Fitting a minibinder to a gamma-glutamylcyclotransferase

An arginine sits on a strand of the glutathione-specific gamma-glutamylcyclotransferase from Roseateles, offering a binder a positive charge, hydrogen bond donors and a long side chain to lean against. The surrounding site includes a glutamine, a tyrosine, more arginines and a short run of glycines and serines. All structures and binding outcomes here were computed rather than measured.

The target sequence: MSVVERLSEPESPPASAAPCDEAAAARSWQIRSRQLLEEHLQRVRGQDLHVFAYGSLIWRPDFDYEAHTLARVQGYHRALRMRSRVYRGTPELPGLVLALLSGGSCTGLVYRIGARRAEAVLRQVWEREMVTGAYQPRWLRCHPCQGSRSSSHPTLSALGFTLSRHSPNCSDVLDDAQMLSVLRHARGRAGSSMEYLERTVLSLRQHGLRDRELERLYALALKTGLGTALR

The starting minibinder, 85 residues long: MSDRKKLSEFTEDELEDLVEASSAWFQSLPPGDPDARKLHDLADAAGDAGDRARNLEMAKVNAEIMRERLPADDPELQEIERILE

Predicted structure:
């Protein structure tokens, strides 16, 4: 994990810059984002915060936490569909990083942050995830699990960030050749898209997780000689 | 109730909007709800790859449950019905 990822590897600024209407829209989003943050802060006031991690937060949370557990979310799945124009690609040749998209299911980590630090961590995560407005904050119902088996522990409500398929940062569905081309050629300030995929797969494996699609893609990429030094 | 559209009759945007609305709604169901378990099983079958045919199956079942529980003018139900025709 590079230092650049610790700096909230956010998506690139919007490509369109029409001063009148675009500036007003950006300011309106900033006001709405502050309102949403205030609502979320009020909800966690005096309570523990849970955060659902499906991607880079698994290996680089960048916040203090008291515990974590494996948990499954139904209704959203992990996908390499978020365009990266700075950290894993360029505006001319965007890379791809993970998003949580509607449909399917996802097993990841839920971090528990104690009430004393909940507000501070919420602000940190918000700053990391909400800069451009590409992600939507959601309180996800998570089911603690042990590998493939559900746990007897109660469900958790954890803050997660999903990507709208209407976002200009949500890529189209790519076929394998298109995806391999991105992995081979896209690189940014944090490194290549292939390095990102490899770090993700290896980190998930360290937690006993095998994301079927990412494993398939990783195996395909290795067959074409795309492996990195992280192996 | 009749859910007539086949997978091939949805544009990509229509299918994704339907699945997004369905996922958001069933995520709100209480954990002990028998329909929540049914929808969770269908979502798990679509899995980490987000299988499009299985997500459509989940969304259609979600719509059936919503029709049974909600008034016909419920805004979330109306959004889903608009996509399903």
């Amino acid at each position: 994990m590079s230092v650049v990822e610790r700096l909230s590897e956010p998506e690139s600024p919007p490509a369109s810059a029409a001063p009148c209407d675009e500036a007003a829209a950006a300011r309106s989003w900033q006001i709405r984002s502050r309102q949403l943050l205030e609502e979320h802060l009020q909800r966690v006031r005096g309570q523990d915060l849970h955060v659902f991690a499906y991607g880079s937060l698994i290996w680089r949370p960048d916040f203090d936490y008291e515990a974590h557990t494996l948990a499954r979310v139904q209704g959203y799945h992990r996908a390499l569909r978020m365009r990266s124009r700075v950290y894993r690609g360029t505006p001319e040749l965007p890379g791809l990083v993970l998003a949580l998209l509607s449909g399917g299911s996802c097993t990841g980590l839920v971090y528990r942050i104690g009430a004393r630090r909940a507000e501070a961590v919420l602000r940190q995560v918000w700053e990391r995830e909400m800069v451009t407005g590409a992600y939507q904050p959601r309180w996800l119902r998570c089911h603690p699990c042990q590998g493939s088996r559900s746990s007897s522990h109660p469900t958790l409500s954890a803050l997660g960030f999903t990507l709208s398929r209407h976002s200009p940062n949500c890529s189209d569905v790519l076929d394998d050749a298109q995806m391999l081309s991105v992995l081979r050629h896209a690189r940014g300030r944090a490194g290549s898209s292939m390095e990102y995929l490899e770090r993700t797969v290896l980190s998930l494996r360290q937690h006993g997780l095998r994301d079927r699609e990412l494993e398939r893609l990783y195996a395909l990429a290795l067959k074409t000689g795309l492996g990195t030094a992280l192996r | 109730m009749s859910d007539r559209k086949k997978l091939s009759e949805f544009t990509e945007d229509e299918l994704e909007d339907l699945v997004e609305a369905s996922s958001a709604w069933f995520q709100s169901l209480p954990p002990g709800d028998p329909d929540a378990r049914k929808l969770h099983d269908l979502a798990d079958a679509a899995g980490d790859a987000g299988d499009r045919a299985r997500n459509l199956e989940m969304a259609k079942v979600n719509a059936e449950i919503m029709r049974e529980r909600l008034p016909a003018d419920d805004p979330e139900l109306q959004e889903i019905e608009r996509i399903l025709e």

That arginine, R141, met the end of the binder's first helix and the loop after it. The helix ran past target Y76 and S102 from near R165, while the second helix and its following loop covered target Q74 and S105. Each mutant was made from the running best, initially this design, and compared with it.

S23L/Q27H/G47F sharply decreased predicted affinity. In the first helix, binder S23 had hydrogen bonded to the backbone of target G75 and G103, which a leucine side chain cannot do. Binder H27 kept the glutamine's bonds and added contact with target L140 and R141, while F47, in the loop, touched target G104 but lost the backbone bond to S105. The lost hydrogen bonds may have outweighed the added packing.

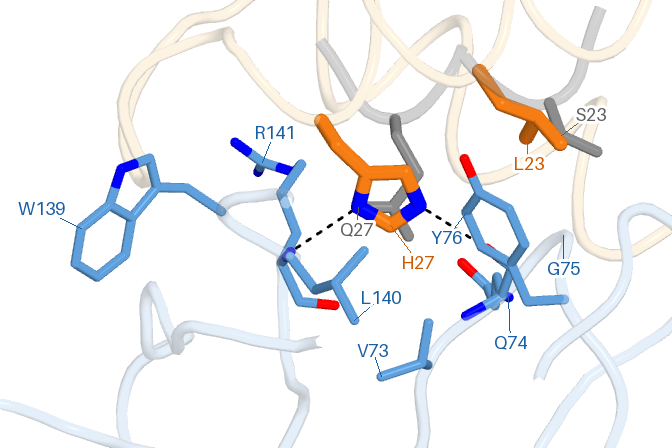
Q27H and S23L near target Q74, G75, Y76 and R141, with old side chains in gray, new ones in orange and target residues in blue. Each close-up shows one of several predicted models, with close polar atoms joined by dashes; the text goes by what most predictions agree on, which may be fewer bonds.

D17N/F26Y/Q27K was expected to reduce affinity greatly. The original first-helix residues had bonded to target H166, rested on Q74 and G75, and bonded to the backbone of Q74 and R141, respectively. The mutant could not be placed reliably, so what became of those contacts is unknown.

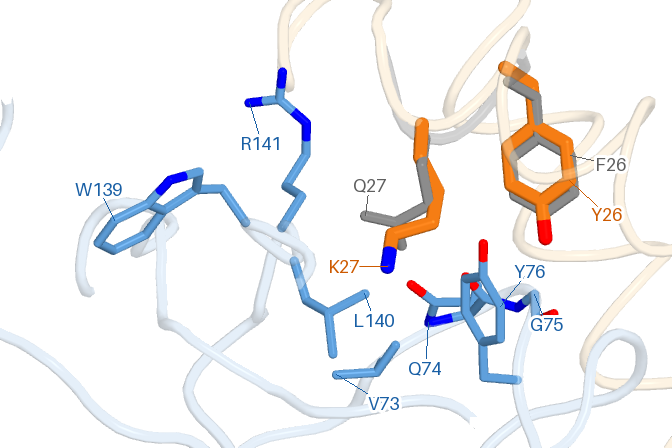
Q27K and F26Y, laid onto the earlier design's pose, beside target Q74, G75, Y76 and R141.

With E16L/D44L/A46L, predicted affinity fell steeply, and no dependable binding arrangement emerged. Binder E16 had formed salt bridges with target R81 and R165, and D44 had hydrogen bonded to target Q74 and S105, whereas A46 only grazed the surface. Leucine can supply neither polar interaction, which may have contributed.

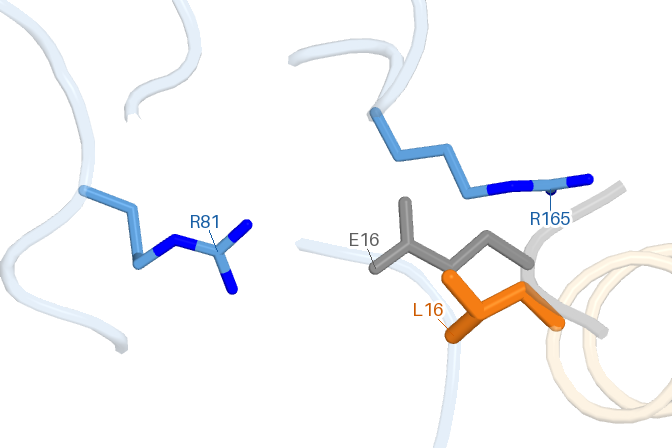
E16L beside target R81 and R165.

E16R/D48G/N55D brought a large decrease in predicted affinity. New salt bridges joined binder R16 to target D172 and binder D55, in the third helix, to target R165. However, binder position 48 traded its contacts with target D211 and R212 for a backbone bond to H77, and binder D44 let go of target Q74 and S105. The new charge pairs apparently did not make up for the disturbed loop.

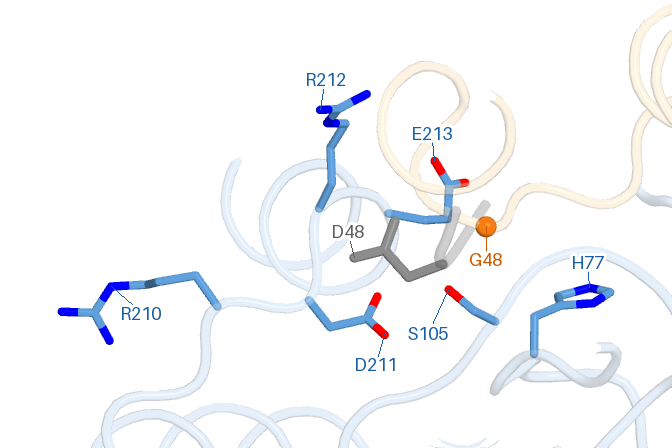
D48G among target H77, S105, D211 and R212.

V19T/E20R/A46S was expected to reduce affinity severely, and its position on the target was uncertain. Binder V19 and E20 had both rested against target S102, with E20 also pairing with target R138. Reversing that charge could have replaced attraction with repulsion, although it was not tested alone.

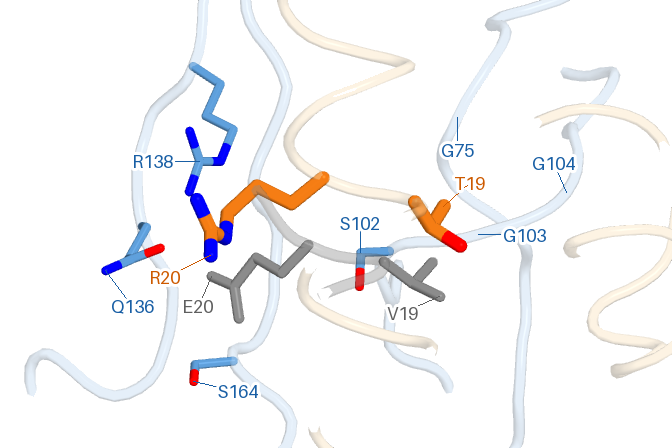
E20R and V19T near target S102, R138 and S164.

For H40Y/D44P/D48Y, predicted affinity decreased substantially. Binder Y40, in the second helix, spread across target R72, Q74 and H143, but the following loop loosened. P44 and Y48 made only glancing contact where the aspartates had formed hydrogen bonds, and binder G47 lost its backbone bond to target S105.

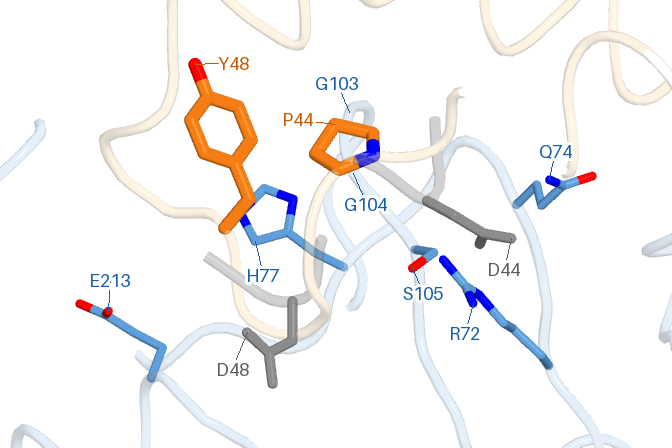
D48Y and D44P near target R72, H77, G104 and S105.

E12V/D13H/H40N also gave a large decrease in predicted affinity, with no trustworthy model of the complex. Binder E12 had only brushed target V173, D13 had no lasting partner, and H40 had leaned on target Q74. These sparse contacts do not explain the result.

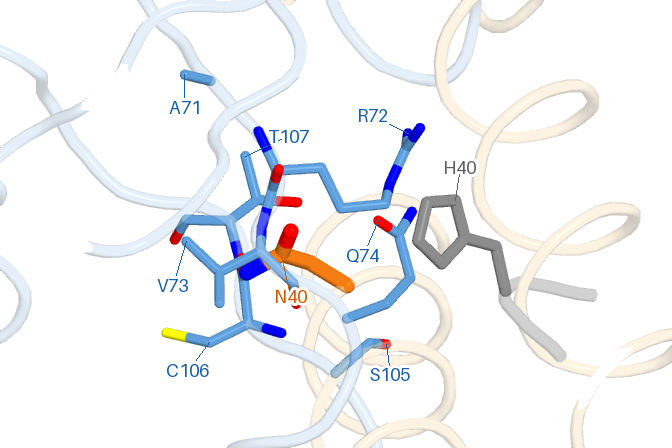
H40N, laid onto the earlier design's pose, near target R72, Q74 and S105.

Q27H/H40D/G47F increased predicted affinity and became the running best. Binder H27 kept its hydrogen bonds to the backbone of target Q74 and R141 while laying its ring against Y76, L140 and R141. Binder D40 gave up the histidine's contact with target Q74 for a salt bridge to R141 and contact with H143. Binder F47 covered target Q74 and G104 and retained the backbone bond to S105.

Surrounding the arginine with a ring and an opposite charge plausibly helped. Q27H and G47F had also appeared in the first mutant, so the contrast points to keeping S23, adding D40, or both.

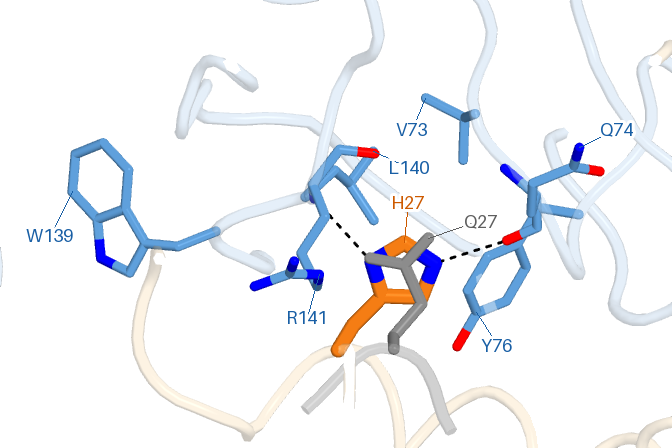
Q27H beside target Q74, Y76, L140 and R141.

On this new background, E16Y/L29Y/D48Q was expected to reduce affinity strongly. Binder Y16 lay against target R165 and H166 but lacked the glutamate's salt bridge to R165, and binder Q48 lost the aspartate's bridge to target R212. Binder Y29, like the leucine, hardly reached target R141. Removing acidic partners from the arginines was a likely cost.

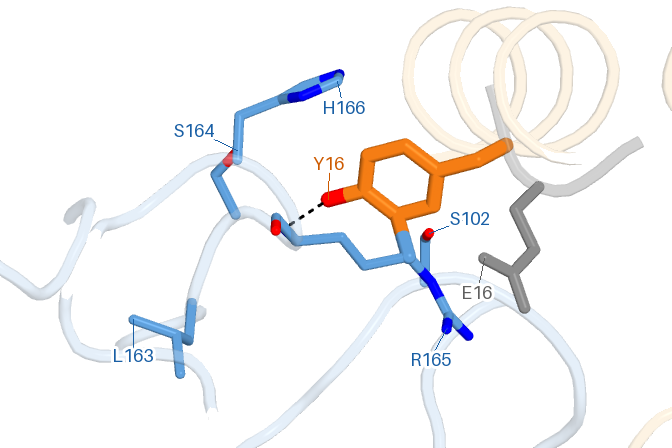
E16Y near target S164, R165 and H166.

A24Y/F26Q/A43H decreased predicted affinity by a wide margin. Binder Y24 met target R138, the backbone of binder Q26 bonded to target R141, and binder H43 exchanged the alanine's backbone bonds to target R72 and Q74 for a bond to G104. Elsewhere, binder E20, S23 and P30 lost contacts with target R165, G75 and R141, respectively, suggesting a poorer overall fit.

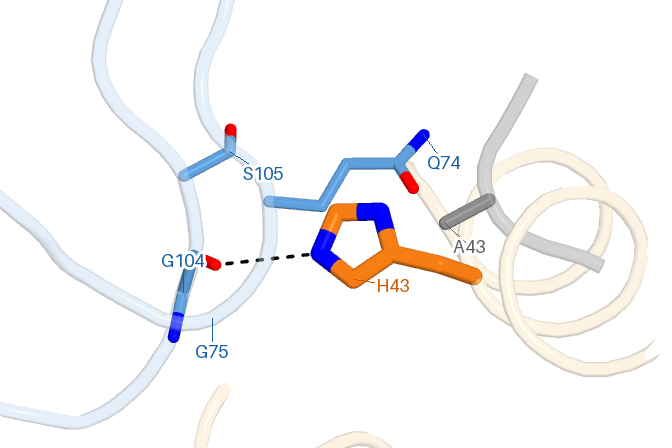
A43H among target Q74, G75, G104 and S105.

V19D/A43F/A46D left predicted affinity about the same and was not carried forward. Binder D46 gained a salt bridge to target R72 and a hydrogen bond to T107, and binder D19 stayed against target S102. Binder F43 kept only its backbone bond to target Q74, and binder D17 lost its salt bridge to target R165. Gains and losses may have cancelled.

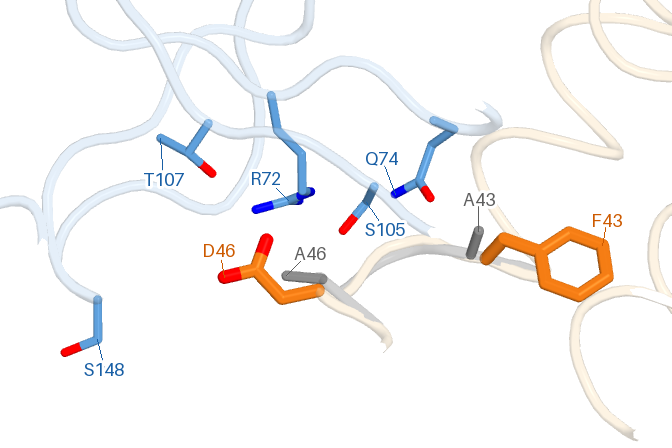
A46D and A43F near target R72, Q74, S105 and T107.

With L29K/P31H/A36S, predicted affinity dropped sharply. Binder S36 gained a hydrogen bond to target R141, while loop positions 29 and 31 stayed at that arginine's fringe. Binder E20 and D44 lost bonds to target R165 and R72. A lysine near an arginine may be unfavorable, but the local contacts offer no clear explanation.

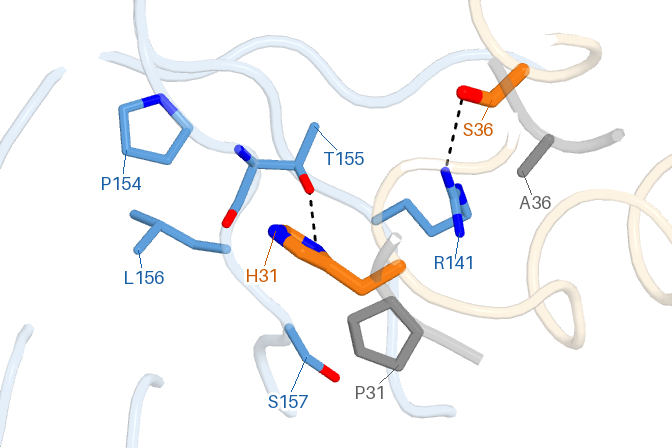
P31H and A36S near target R141, T155 and S157.

E20V/A43K/D44P was expected to reduce affinity greatly, and the binder settled into a different pose. Binder E20 had hydrogen bonded to target S164 and the backbone of R165, whereas valine lay on G75 and Y76. Binder positions 43 and 44 lost their backbone bonds to target R72 and moved toward G103 and G104. Losing polar anchors in both regions may have allowed the shift.

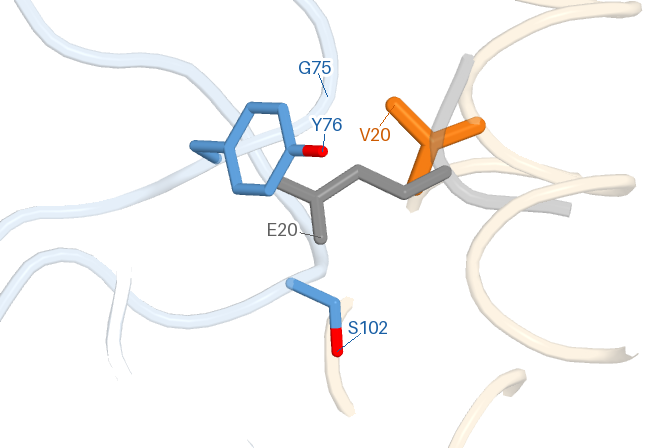
E20V near target G75, Y76 and S102, with the old binder laid onto the new pose.

D17E/E20L/A43G produced a steep decrease in predicted affinity and no convincing placement. Binder D17 had engaged target R165 and H166, and binder A43 had sat against target Q74. Leucine at binder position 20, like valine before it, could not reproduce the glutamate's side-chain hydrogen bonds, a possible shared cause.

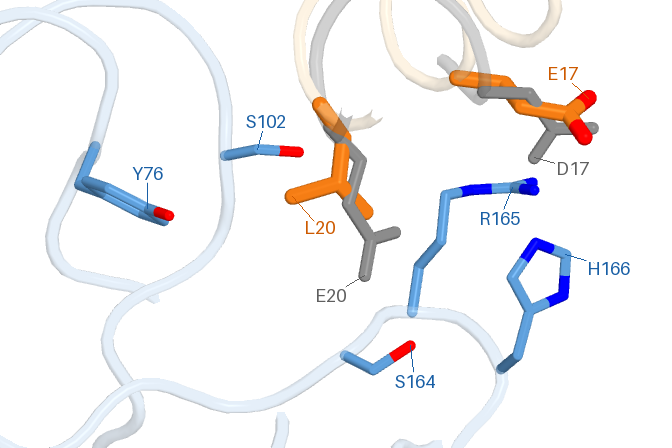
E20L and D17E, laid onto the earlier design's pose, near target S102, S164, R165 and H166.

A24P/F26S/R37I was expected to enhance affinity and became the running best. Binder P24 rested against target R138, which alanine had scarcely reached. Binder S26 replaced the phenylalanine's packing on target R141 with side-chain and backbone hydrogen bonds, and binder P31 settled against target R141 and T155. Position 37, in the second helix, had no persistent target contact before or after. A small hydroxyl side chain may suit the arginine's polar tip, but no change was isolated.

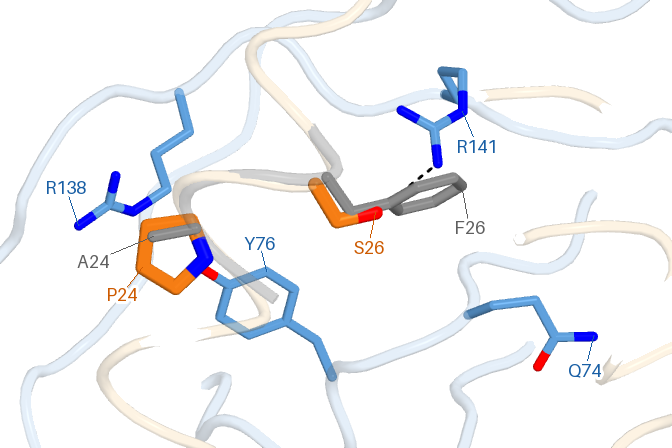
F26S and A24P near target Y76, R138 and R141.

D44L/A46Q/F47V decreased predicted affinity. Binder positions 44 and 46 remained peripheral, but V47 lost the phenylalanine's contact with target G104 and its backbone bonds to S105. Binder A43 and A45 also lost backbone bonds to target Q74. The branched valine may have suited this loop's shape less well, though its companions could share the blame.

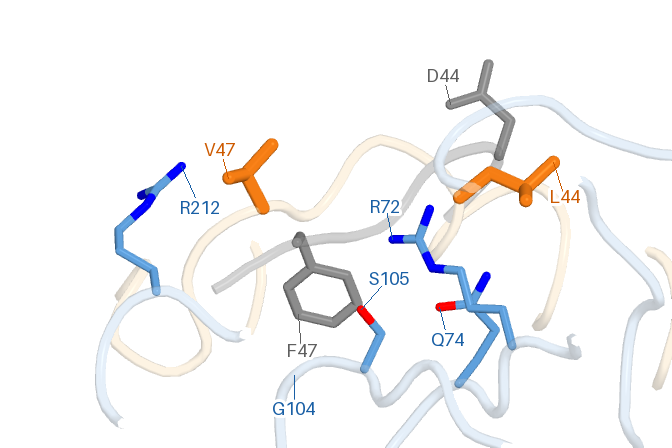
F47V and D44L near target R72, Q74, G104 and S105.

V19L/W25F/D44A was expected to reduce affinity. The longer L19 touched target G103 instead of S102, binder position 25 stayed out of steady contact, and A44 only skimmed target Q74. Binder E20, S23 and A43 lost contacts with target R165, G75 and Q74, respectively, suggesting that the effects spread along the interface.

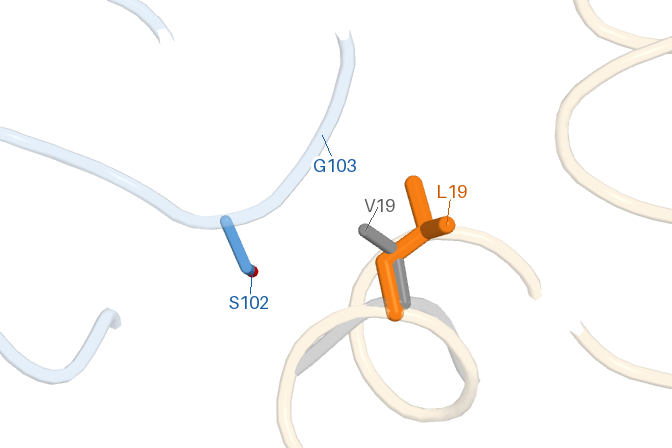
V19L beside target S102 and G103.

The best design overall combined Q27H/H40D/G47F with A24P/F26S/R37I. Its interface was modelled with confidence, and its predicted affinity was far above that of the start.

The final sequence: MSDRKKLSEFTEDELEDLVEASSPWSHSLPPGDPDAIKLDDLADAAFDAGDRARNLEMAKVNAEIMRERLPADDPELQEIERILE

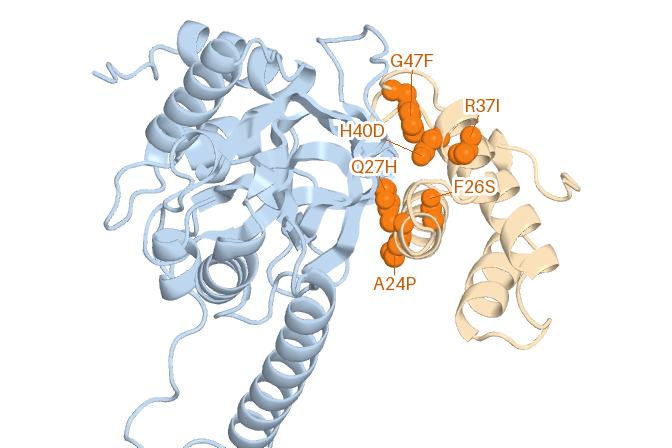
The whole final complex, with the target in pale blue, the binder in pale orange and side chains that differ from the start as orange spheres.

The predictions favored a binder that surrounds target R141, with a small hydrogen bonding side chain at 26, a histidine that both bonds and packs at 27, a proline at 31 and an acid at 40. Along the first helix, they favored a serine at 23 to bond to the backbone of target G75, and compact side chains at 19 and 24 against target S102 and R138. In the loop after the second helix, the preferred design held target Q74 and S105 through the backbone of A43, A45 and F47, with the phenylalanine resting on target G104.

Acids at binder positions 16, 17 and 20 faced the region around target R165, and another at 48 paired with target R212. Every mutant that removed one had much lower predicted affinity, although each carried other changes too. The predictions argued against trading those acids for hydrophobic or positive side chains, and against adding bulk at the expense of hydrogen bonds to the target's backbone.